# Mutating a minibinder against a Bacteroidales sigma factor

The target is an RNA polymerase sigma factor from Bacteroidales, possibly a single domain of the full protein. Sigma factors direct bacterial RNA polymerase to promoters.

Target sequence: MSDKELVRLASAGEMKAIEVLYSRHYDLLLNFGMKYFADIDFVKDCIQDLFVKLICSPHRFRDVMCARSWLLFSLRNIIYDRLKALKPHCSLDELPFIDMNEEYFLTTIDEGTSDEDIARRKRVMGVFCQLSGNQRMAIYLKYAKGLSHKEVAVIFDINEQSSMNMISRAIAKIRRLVGDFPILSWLFF

The binder is a helical miniprotein of 67 residues.

Starting binder: MSEREREDRAFPSVVRGFFELLPAVFGDDPTPDEYYIAFLFQYALLYYYSGDRRLMRRFRRFFRRLL

The predicted pose of the binder on its target:
């Protein structure tokens, strides 16, 4: 059953449709939420709150065009509201991302240990760390999860053109940083 | 949804995304080094946001066969 059909049934109060949406999207929601706050119990509570609200007010789904994007958007807002209560003046763009564990990341790659290989890995890590949290997330959603610009736009609460512009700027930043790194990083490592 | 079914859906998206990301960053005729850099970047995204070790191993294996 498609998400479109599930949304229609869920908006009518069909509990089975809500259960399927929960099961189908739970891992995506959990992984997404964990990037805003590295506390699995907190994120699970936010996901549960999201679905309790949907169960109690199913008409919220009535005009939903894409369940995946709406669920991610709604989770982001619940997390933001709870974190704002804990840390006043916090913005979502400024929420901490867990720093990448370079040592563990490197152990998952079956690559050599030549100076060139090490320099390439450090260059990529440098680019990754210099992107904003929103830029990294947008690239991940677009290129790893296969979301459309429209779907990304819903998640970030922007229009489709702004989503395209954000991804274009992120790509341009990657291109510039990769071009800037080869001479300096390679020569000093 | 079974673990295998989830993996089967996710892997084509990762591969397609890699071939879209690669020319977006490096243009029409990337060098082998540029292929490797794009792979490392996509792999880092999967590590940071997914953590799915099977998906990551499958993508790494795919890349090795590509070059």
């Amino acid at each position: 059953m498609s998400d479109k059909e599930l949304v229609r049934l869920a908006s009518a109060g069909e509990m089975k449709a809500i259960e399927v949406l929960y099961s189908r999207h739970y891992d995506l929601l959990l992984n997404f939420g964990m990037k805003y706050f590295a506390d699995i119990d907190f994120v699970k509570d936010c996901i549960q709150d999201l679905f309790v609200k949907l169960i109690c007010s199913p008409h919220r789904f009535r005009d939903v065009m894409c369940a995946r994007s709406w669920l991610l958007f709604s989770l982001r807002n619940i997390i933001y509201d709870r974190l704002k209560a804990l840390k006043p003046h916090c913005s979502l763009d400024e929420l901490p991302f867990i720093d990448m564990n370079e040592e563990y990341f490197l152990t998952t790659i079956d690559e050599g240990t030549s100076d060139e290989d090490i320099a390439r890995r450090k260059r990529v890590m440098g680019v990754f760390c210099q992107l904003s949290g929103n830029q990294r997330m947008a690239i991940y959603l677009k290129y790893a999860k296969g979301l459309s610009h429209k779907e990304v736009a819903v998640i970030f609460d922007i229009n489709e053109q702004s989503s395209m512009n954000m991804i274009s700027r992120a790509i341009a930043k990657i291109r510039r940083l990769v071009g800037d790194f080869p001479i300096l990083s390679w020569l000093f490592f | 949804m079974s673990e295998r079914e989830r993996e089967d859906r996710a892997f084509p998206s990762v591969v397609r995304g890699f071939f879209e990301l690669l020319p977006a960053v490096f243009g029409d005729d990337p060098t082998p080094d540029e292929y490797y850099i794009a792979f490392l970047f996509q792999y880092a995204l999967l590590y940071y946001y997914s953590g799915d070790r099977r998906l990551m191993r499958r993508f790494r294996r795919f890349f090795r066969r590509l070059l």

The site is mostly helical. It includes the target's Ile98 to Asp110, a largely nonpolar patch around Val124 and Phe128, the stretch from Arg136 to Lys145, and Ile171 to Phe181. The binder lays its second helix across this surface, with the first and third helices making contacts alongside.

All structures and effects on binding here are computed estimates, not experimental measurements. Each candidate is made from the best design so far, called the template, and compared with it. Mutations are always in the binder.

## 1. Asp33Glu/Arg60Ser

Asp33, in the binder's second helix, forms salt bridges with the target's Arg120 and Arg123. Arg60, in the third helix, hydrogen-bonds to the backbone of the target's Thr108. Once Asp33Glu/Arg60Ser is introduced, the design is predicted to become a tighter binder, and it takes over as the template.

Glu33 keeps the salt bridge to Arg120, while Ser60 only grazes the target's Ile109. Elsewhere, the binder's Ile37 gains packing against the target's Phe181, and the binder's Tyr43 loses its packing on Thr108. The longer acid may let the helix settle differently, but the contacts offer no clear explanation, and neither mutation can be credited alone.

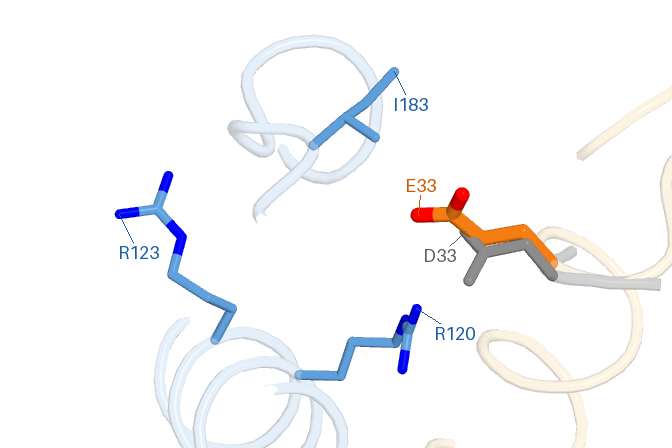
Asp33Glu near the target's Arg120, Arg123 and Ile183, with the old side chain in gray, the new one in orange and target residues in blue. Dashes in these pictures mark polar contacts in a single prediction; the text follows the consensus of the predictions, so the two can differ.

## 2. Leu21His

Leu21, in the first helix, packs against the target's Tyr143. With Leu21His included, the binder is expected to underperform the template by a wide margin.

His21 still lies against Tyr143, so no lost partner accounts for the drop. A polar, flat imidazole is probably a poor substitute for leucine where the side chain is partly buried against an aromatic ring.

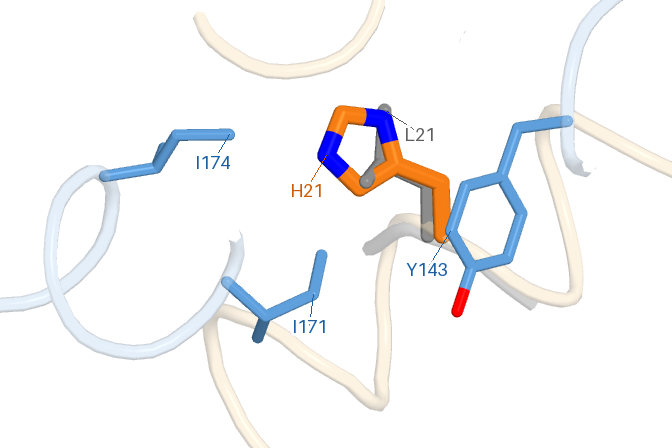
Leu21His with the target's Tyr143, Ile171 and Ile174.

## 3. Ile37Ala

Ile37, in the second helix, rests on the target's Val178 and Phe181. The computed verdict on Ile37Ala is strongly detrimental.

Ala37 reaches neither residue and makes only glancing contact with the target's Val124. A methyl group apparently leaves empty the hydrophobic space that isoleucine fills.

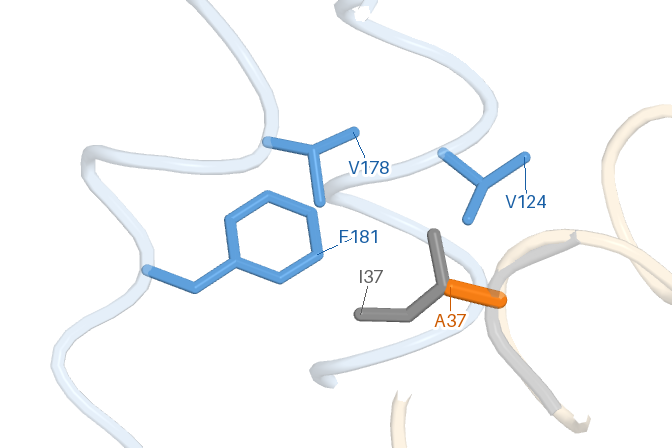
Ile37Ala with the target's Val124, Val178 and Phe181.

## 4. Leu45Tyr

Leu45, in the second helix, sits among the target's Phe128, Ile139 and Tyr140. For Leu45Tyr, the calculation gives much weaker binding to the target.

Tyr45 keeps those partners and adds the target's Arg136. However, the binder's Phe41, one turn away, loses the target's Phe128 and Leu131 and picks up Val178. The larger ring seems to crowd its neighbor out of position, so an added contact need not mean a better fit.

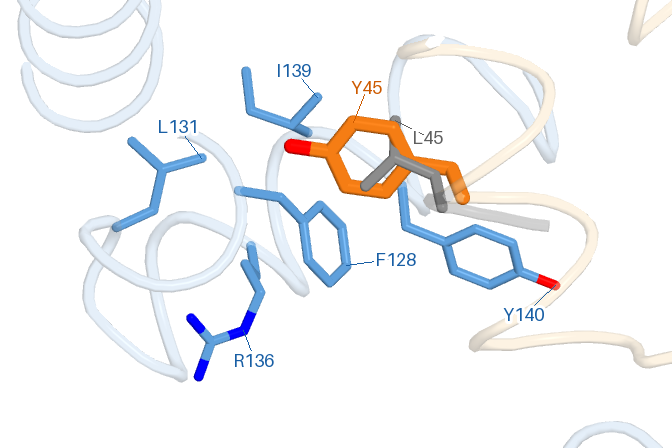
Leu45Tyr with the target's Phe128, Leu131, Arg136, Ile139 and Tyr140.

## 5. Phe18Pro

Phe18, in the first helix, only brushes the target's Tyr143. Looking at Phe18Pro, the predicted effect on binding is highly unfavorable.

Pro18 has no stable contact with the target. New contacts elsewhere, from the binder's Tyr36 to the target's Asp117 and from the binder's Gln42 to the target's Ala144, do not rescue it. The damage probably lies within the binder: proline lacks the backbone NH that a helix needs, and removing phenylalanine may also loosen the fold.

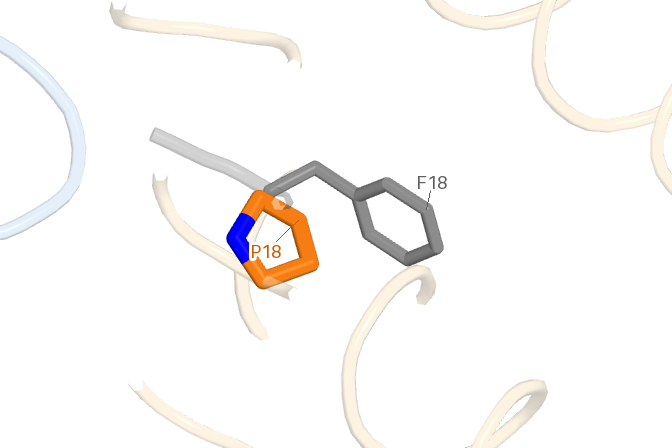
Phe18Pro, with no target residue near enough to be drawn.

## 6. Leu21Ala

This candidate returns to Leu21 and its packing on the target's Tyr143. With Leu21Ala in place, the design becomes a weaker binder in the model.

Ala21 still touches Tyr143, but the binder's Val25 loses the target's Ile174. Leucine's bulk may help seat this end of the first helix. Alanine costs less than histidine, suggesting that the position tolerates a small nonpolar group more readily than a polar ring.

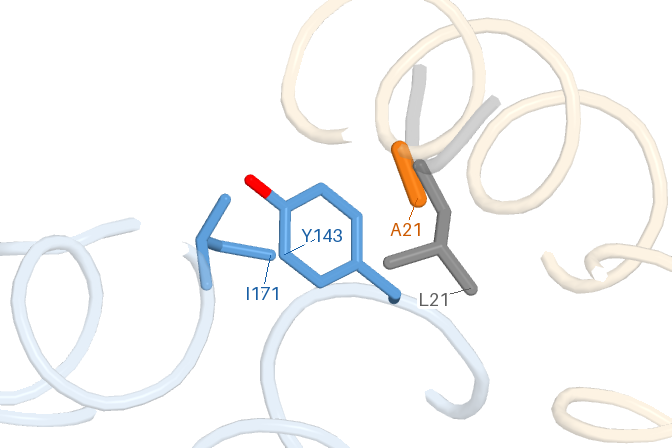
Leu21Ala with the target's Tyr143 and Ile171.

## 7. Ile37Leu/Gln42Met

Both positions lie in the second helix, where Ile37 contacts the target's Val178 and Phe181 and Gln42 hydrogen-bonds to the backbone of the target's Tyr143. Carrying Ile37Leu/Gln42Met, the binder is expected to track the template closely, and the pair is not adopted.

Leu37 leaves its hydrophobic partners for the target's Arg120. Met42 trades the hydrogen bond for packing on Tyr143 and Ala144, and the binder's Tyr49 gains a backbone hydrogen bond with the target's Asn31. This candidate alone cannot distinguish harmless mutations from opposing effects that cancel.

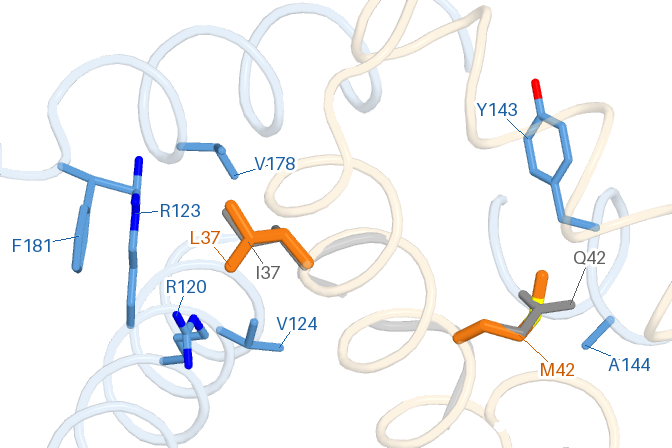
Ile37Leu/Gln42Met with target residues including Arg120, Tyr143, Ala144, Val178 and Phe181.

## 8. Val14Met

Val14, in the first helix, makes marginal contact with the target's Tyr143 and Ala144. The Val14Met variant is computed to be inconsequential for binding, so valine stays.

Met14 is just as peripheral. A salt bridge appears between the binder's Glu20 and the target's Lys142 without evident benefit, perhaps because water competes well for charges at the rim of an interface.

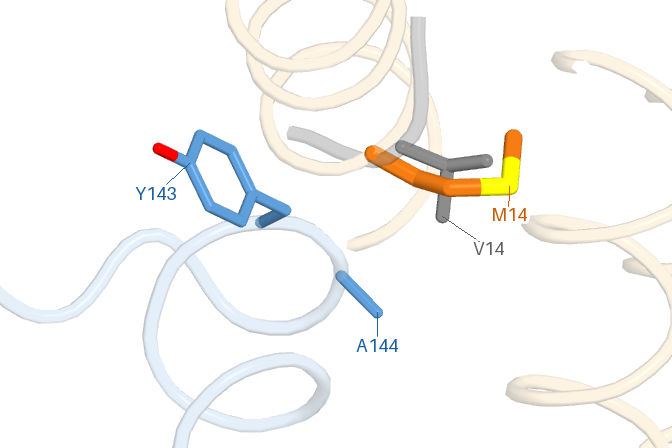
Val14Met with the target's Tyr143 and Ala144.

## 9. Ala44Lys

Ala44, in the middle of the second helix, lies against the target's Phe105 and Phe128. The prediction for Ala44Lys is weaker binding to the target.

Lys44 keeps both aromatic partners, adds the target's Met125 and forms a salt bridge with the target's Asp99. Meanwhile, the binder's Ile37 loses Phe181. Fitting a long, charged side chain into this nonpolar spot probably costs more than the salt bridge returns, and may shift the helix.

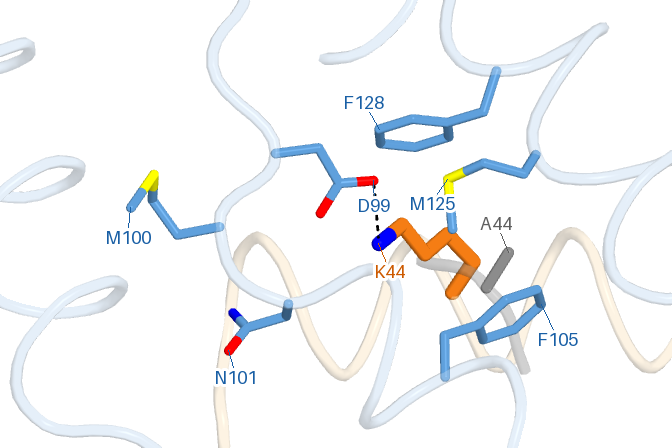
Ala44Lys with target residues including Asp99, Phe105, Met125 and Phe128.

## 10. Ile37Gln/Tyr48Lys

Ile37 packs on the target's Val178 and Phe181. Farther along the same helix, Tyr48 packs against the target's Lys35, Phe97, Ile98, Met100 and Phe128, with hydrogen bonds to Lys35 and the Ile98 backbone. For Ile37Gln/Tyr48Lys, the modelled verdict is very unfavorable.

Gln37 only skims the target's Val124 and Val178. Lys48 retains Ile98, Met100 and Phe128, but loses the hydrogen bonds and brings positive charge close to the target's Arg136. The binder's Tyr49 also loses its hydrogen bond to the target's Met137. Lost packing and charge repulsion are both plausible causes, and their shares cannot be separated.

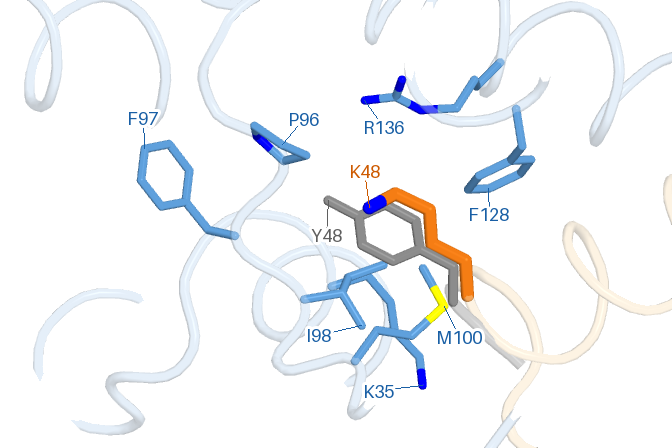
Tyr48Lys with target residues including Lys35, Ile98, Met100, Phe128 and Arg136.

## 11. Glu20Asn

Glu20, in the first helix, leans on the target's Tyr143. Once Glu20Asn is introduced, the binder is predicted to be neither tighter nor weaker, and the template stands.

Asn20 makes the same contact. The negative charge appears dispensable, consistent with the lack of benefit from the Lys142 salt bridge in candidate 8.

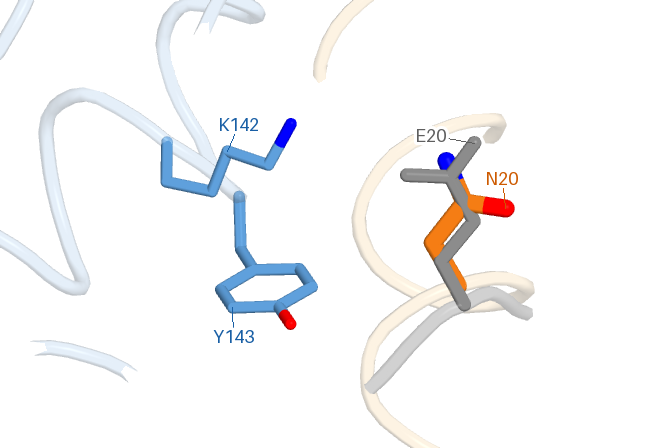
Glu20Asn with the target's Lys142 and Tyr143.

## 12. Phe41Ala/Tyr49Val

Phe41, in the second helix, nestles among the target's Val124, Val127, Phe128, Leu131 and Ile174. Tyr49 packs on the target's Lys35, Arg136, Met137 and Tyr140 and hydrogen-bonds to the Met137 backbone. With Phe41Ala/Tyr49Val included, the binder is expected to fall far behind the template.

The model cannot place this binder reliably, so no new contacts can be assigned. Removing both rings probably strips away much of the buried surface, though the result does not show which loss matters more.

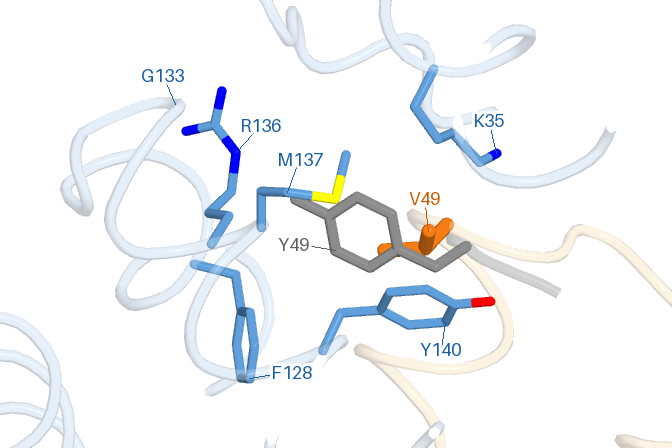
Tyr49Val with target residues including Lys35, Arg136, Met137 and Tyr140.

## 13. Ile37Leu

Here Ile37, the partner of the target's Val178 and Phe181, is changed to leucine with Gln42 left intact. On its own, Ile37Leu is computed to be detrimental.

Leu37 again turns to the target's Arg120. Leucine matches isoleucine in size but branches farther from the backbone, so shape seems to matter as well as hydrophobicity. The comparison with candidate 7 suggests that Gln42Met offsets this loss, although it has not been tested alone.

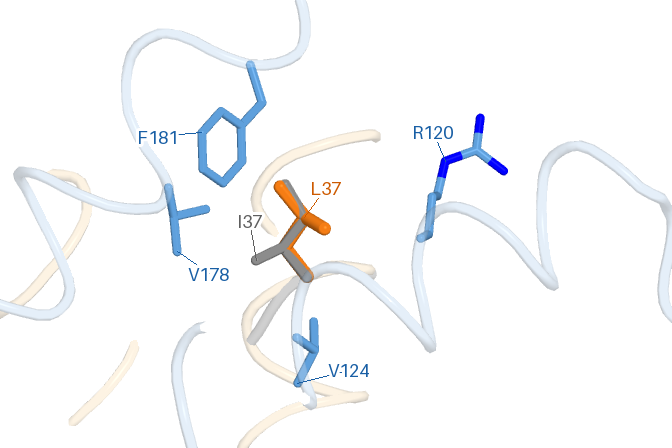
Ile37Leu with the target's Arg120, Val124, Val178 and Phe181.

## 14. Tyr43Phe

Tyr43, in the second helix, packs on the target's Phe105 and Ile109 and hydrogen-bonds to the side chain and backbone of the target's Thr108. The calculation for Tyr43Phe shows essentially unaltered binding, and tyrosine is retained.

Phe43 gives up the hydrogen bonds but packs against Phe105, Thr108 and Ile109. The ring appears sufficient, perhaps because the hydroxyl is about as well satisfied by water as by the target.

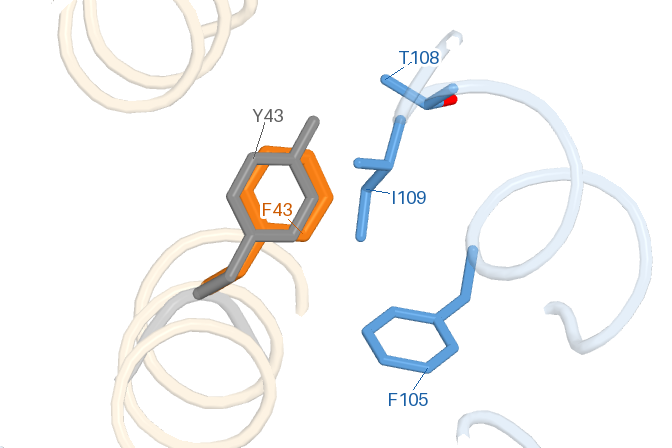
Tyr43Phe with the target's Phe105, Thr108 and Ile109.

## 15. Tyr49Phe

Tyr49, in the second helix, contacts the target's Lys35, Arg136, Met137 and Tyr140, and hydrogen-bonds to the Met137 backbone. Looking at Tyr49Phe, the predicted verdict is favorable, and this candidate becomes the template.

Phe49 keeps the packing on Arg136, Met137 and Tyr140, while losing Lys35 and the hydrogen bond. Next door, the binder's Tyr48 gains a hydrogen bond to Arg136. Dropping the hydroxyl may make the ring easier to bury and let its neighbor settle better.

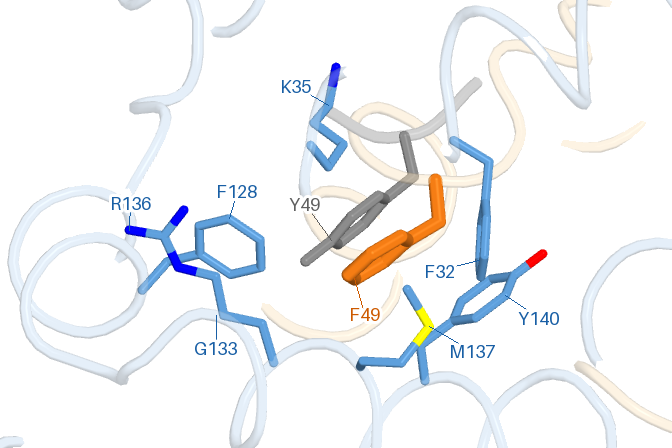
Tyr49Phe with target residues including Lys35, Arg136, Met137 and Tyr140.

## 16. Leu45Asn

In the updated template, Leu45 still packs against the target's Phe128, Ile139 and Tyr140. Introducing Leu45Asn makes the design a weaker binder by prediction.

Asn45 holds on to Tyr140 alone, and the binder's Tyr48 loses its hydrogen bond to Arg136. The binder's Phe39 gains packing on the target's Ile109, and its Tyr47 gains a hydrogen bond to the target's Asn101 backbone, but these do not compensate. Taken with Leu45Tyr, this suggests a pocket suited to a medium-sized, nonpolar side chain.

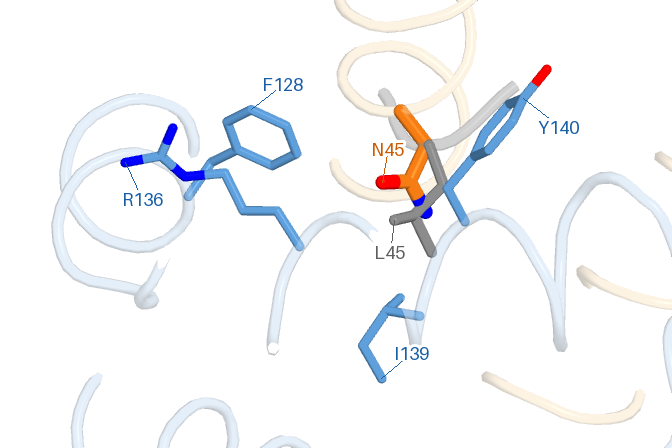
Leu45Asn with the target's Phe128, Arg136, Ile139 and Tyr140.

## The best design

Candidate 15 is the best overall, carrying Asp33Glu/Tyr49Phe/Arg60Ser. It is predicted to bind better than the starting design, and its interface is modelled with confidence.

Final binder: MSEREREDRAFPSVVRGFFELLPAVFGDDPTPEEYYIAFLFQYALLYYFSGDRRLMRRFSRFFRRLL

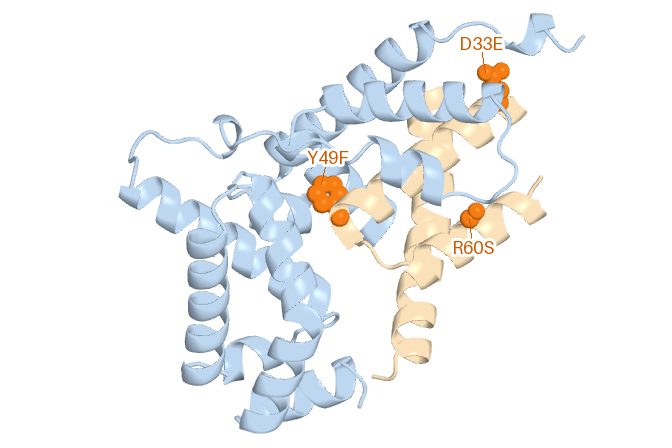
The final complex, with the target in pale blue, the binder in pale orange and the side chains that differ from the start as orange spheres.

## What this target wants from a binder

The predictions favor a closely fitted hydrophobic face on the binder's second helix. Position 37 prefers isoleucine against the target's Val178 and Phe181, position 44 prefers alanine to lysine beside the target's Phe105, and position 45 prefers leucine against the target's Phe128, Ile139 and Tyr140. The binder's Phe41 and Tyr48 are extensively packed and look worth keeping, although each was changed only alongside another residue. At position 49, phenylalanine is favored over tyrosine, while either ring serves at 43.

On the first helix, the predictions favor Leu21 against the target's Tyr143, with some freedom at positions 14 and 20. Glu33, paired with the target's Arg120, is favored in combination with Ser60.

The changes to avoid, by these predictions, are proline within the first helix, polar or charged groups in the nonpolar pockets, and side chains that underfill or crowd them. Positive charge near the target's Arg136 is also suspect. Across these candidates, well-shaped nonpolar packing is a better guide to predicted binding than an added hydrogen bond or salt bridge.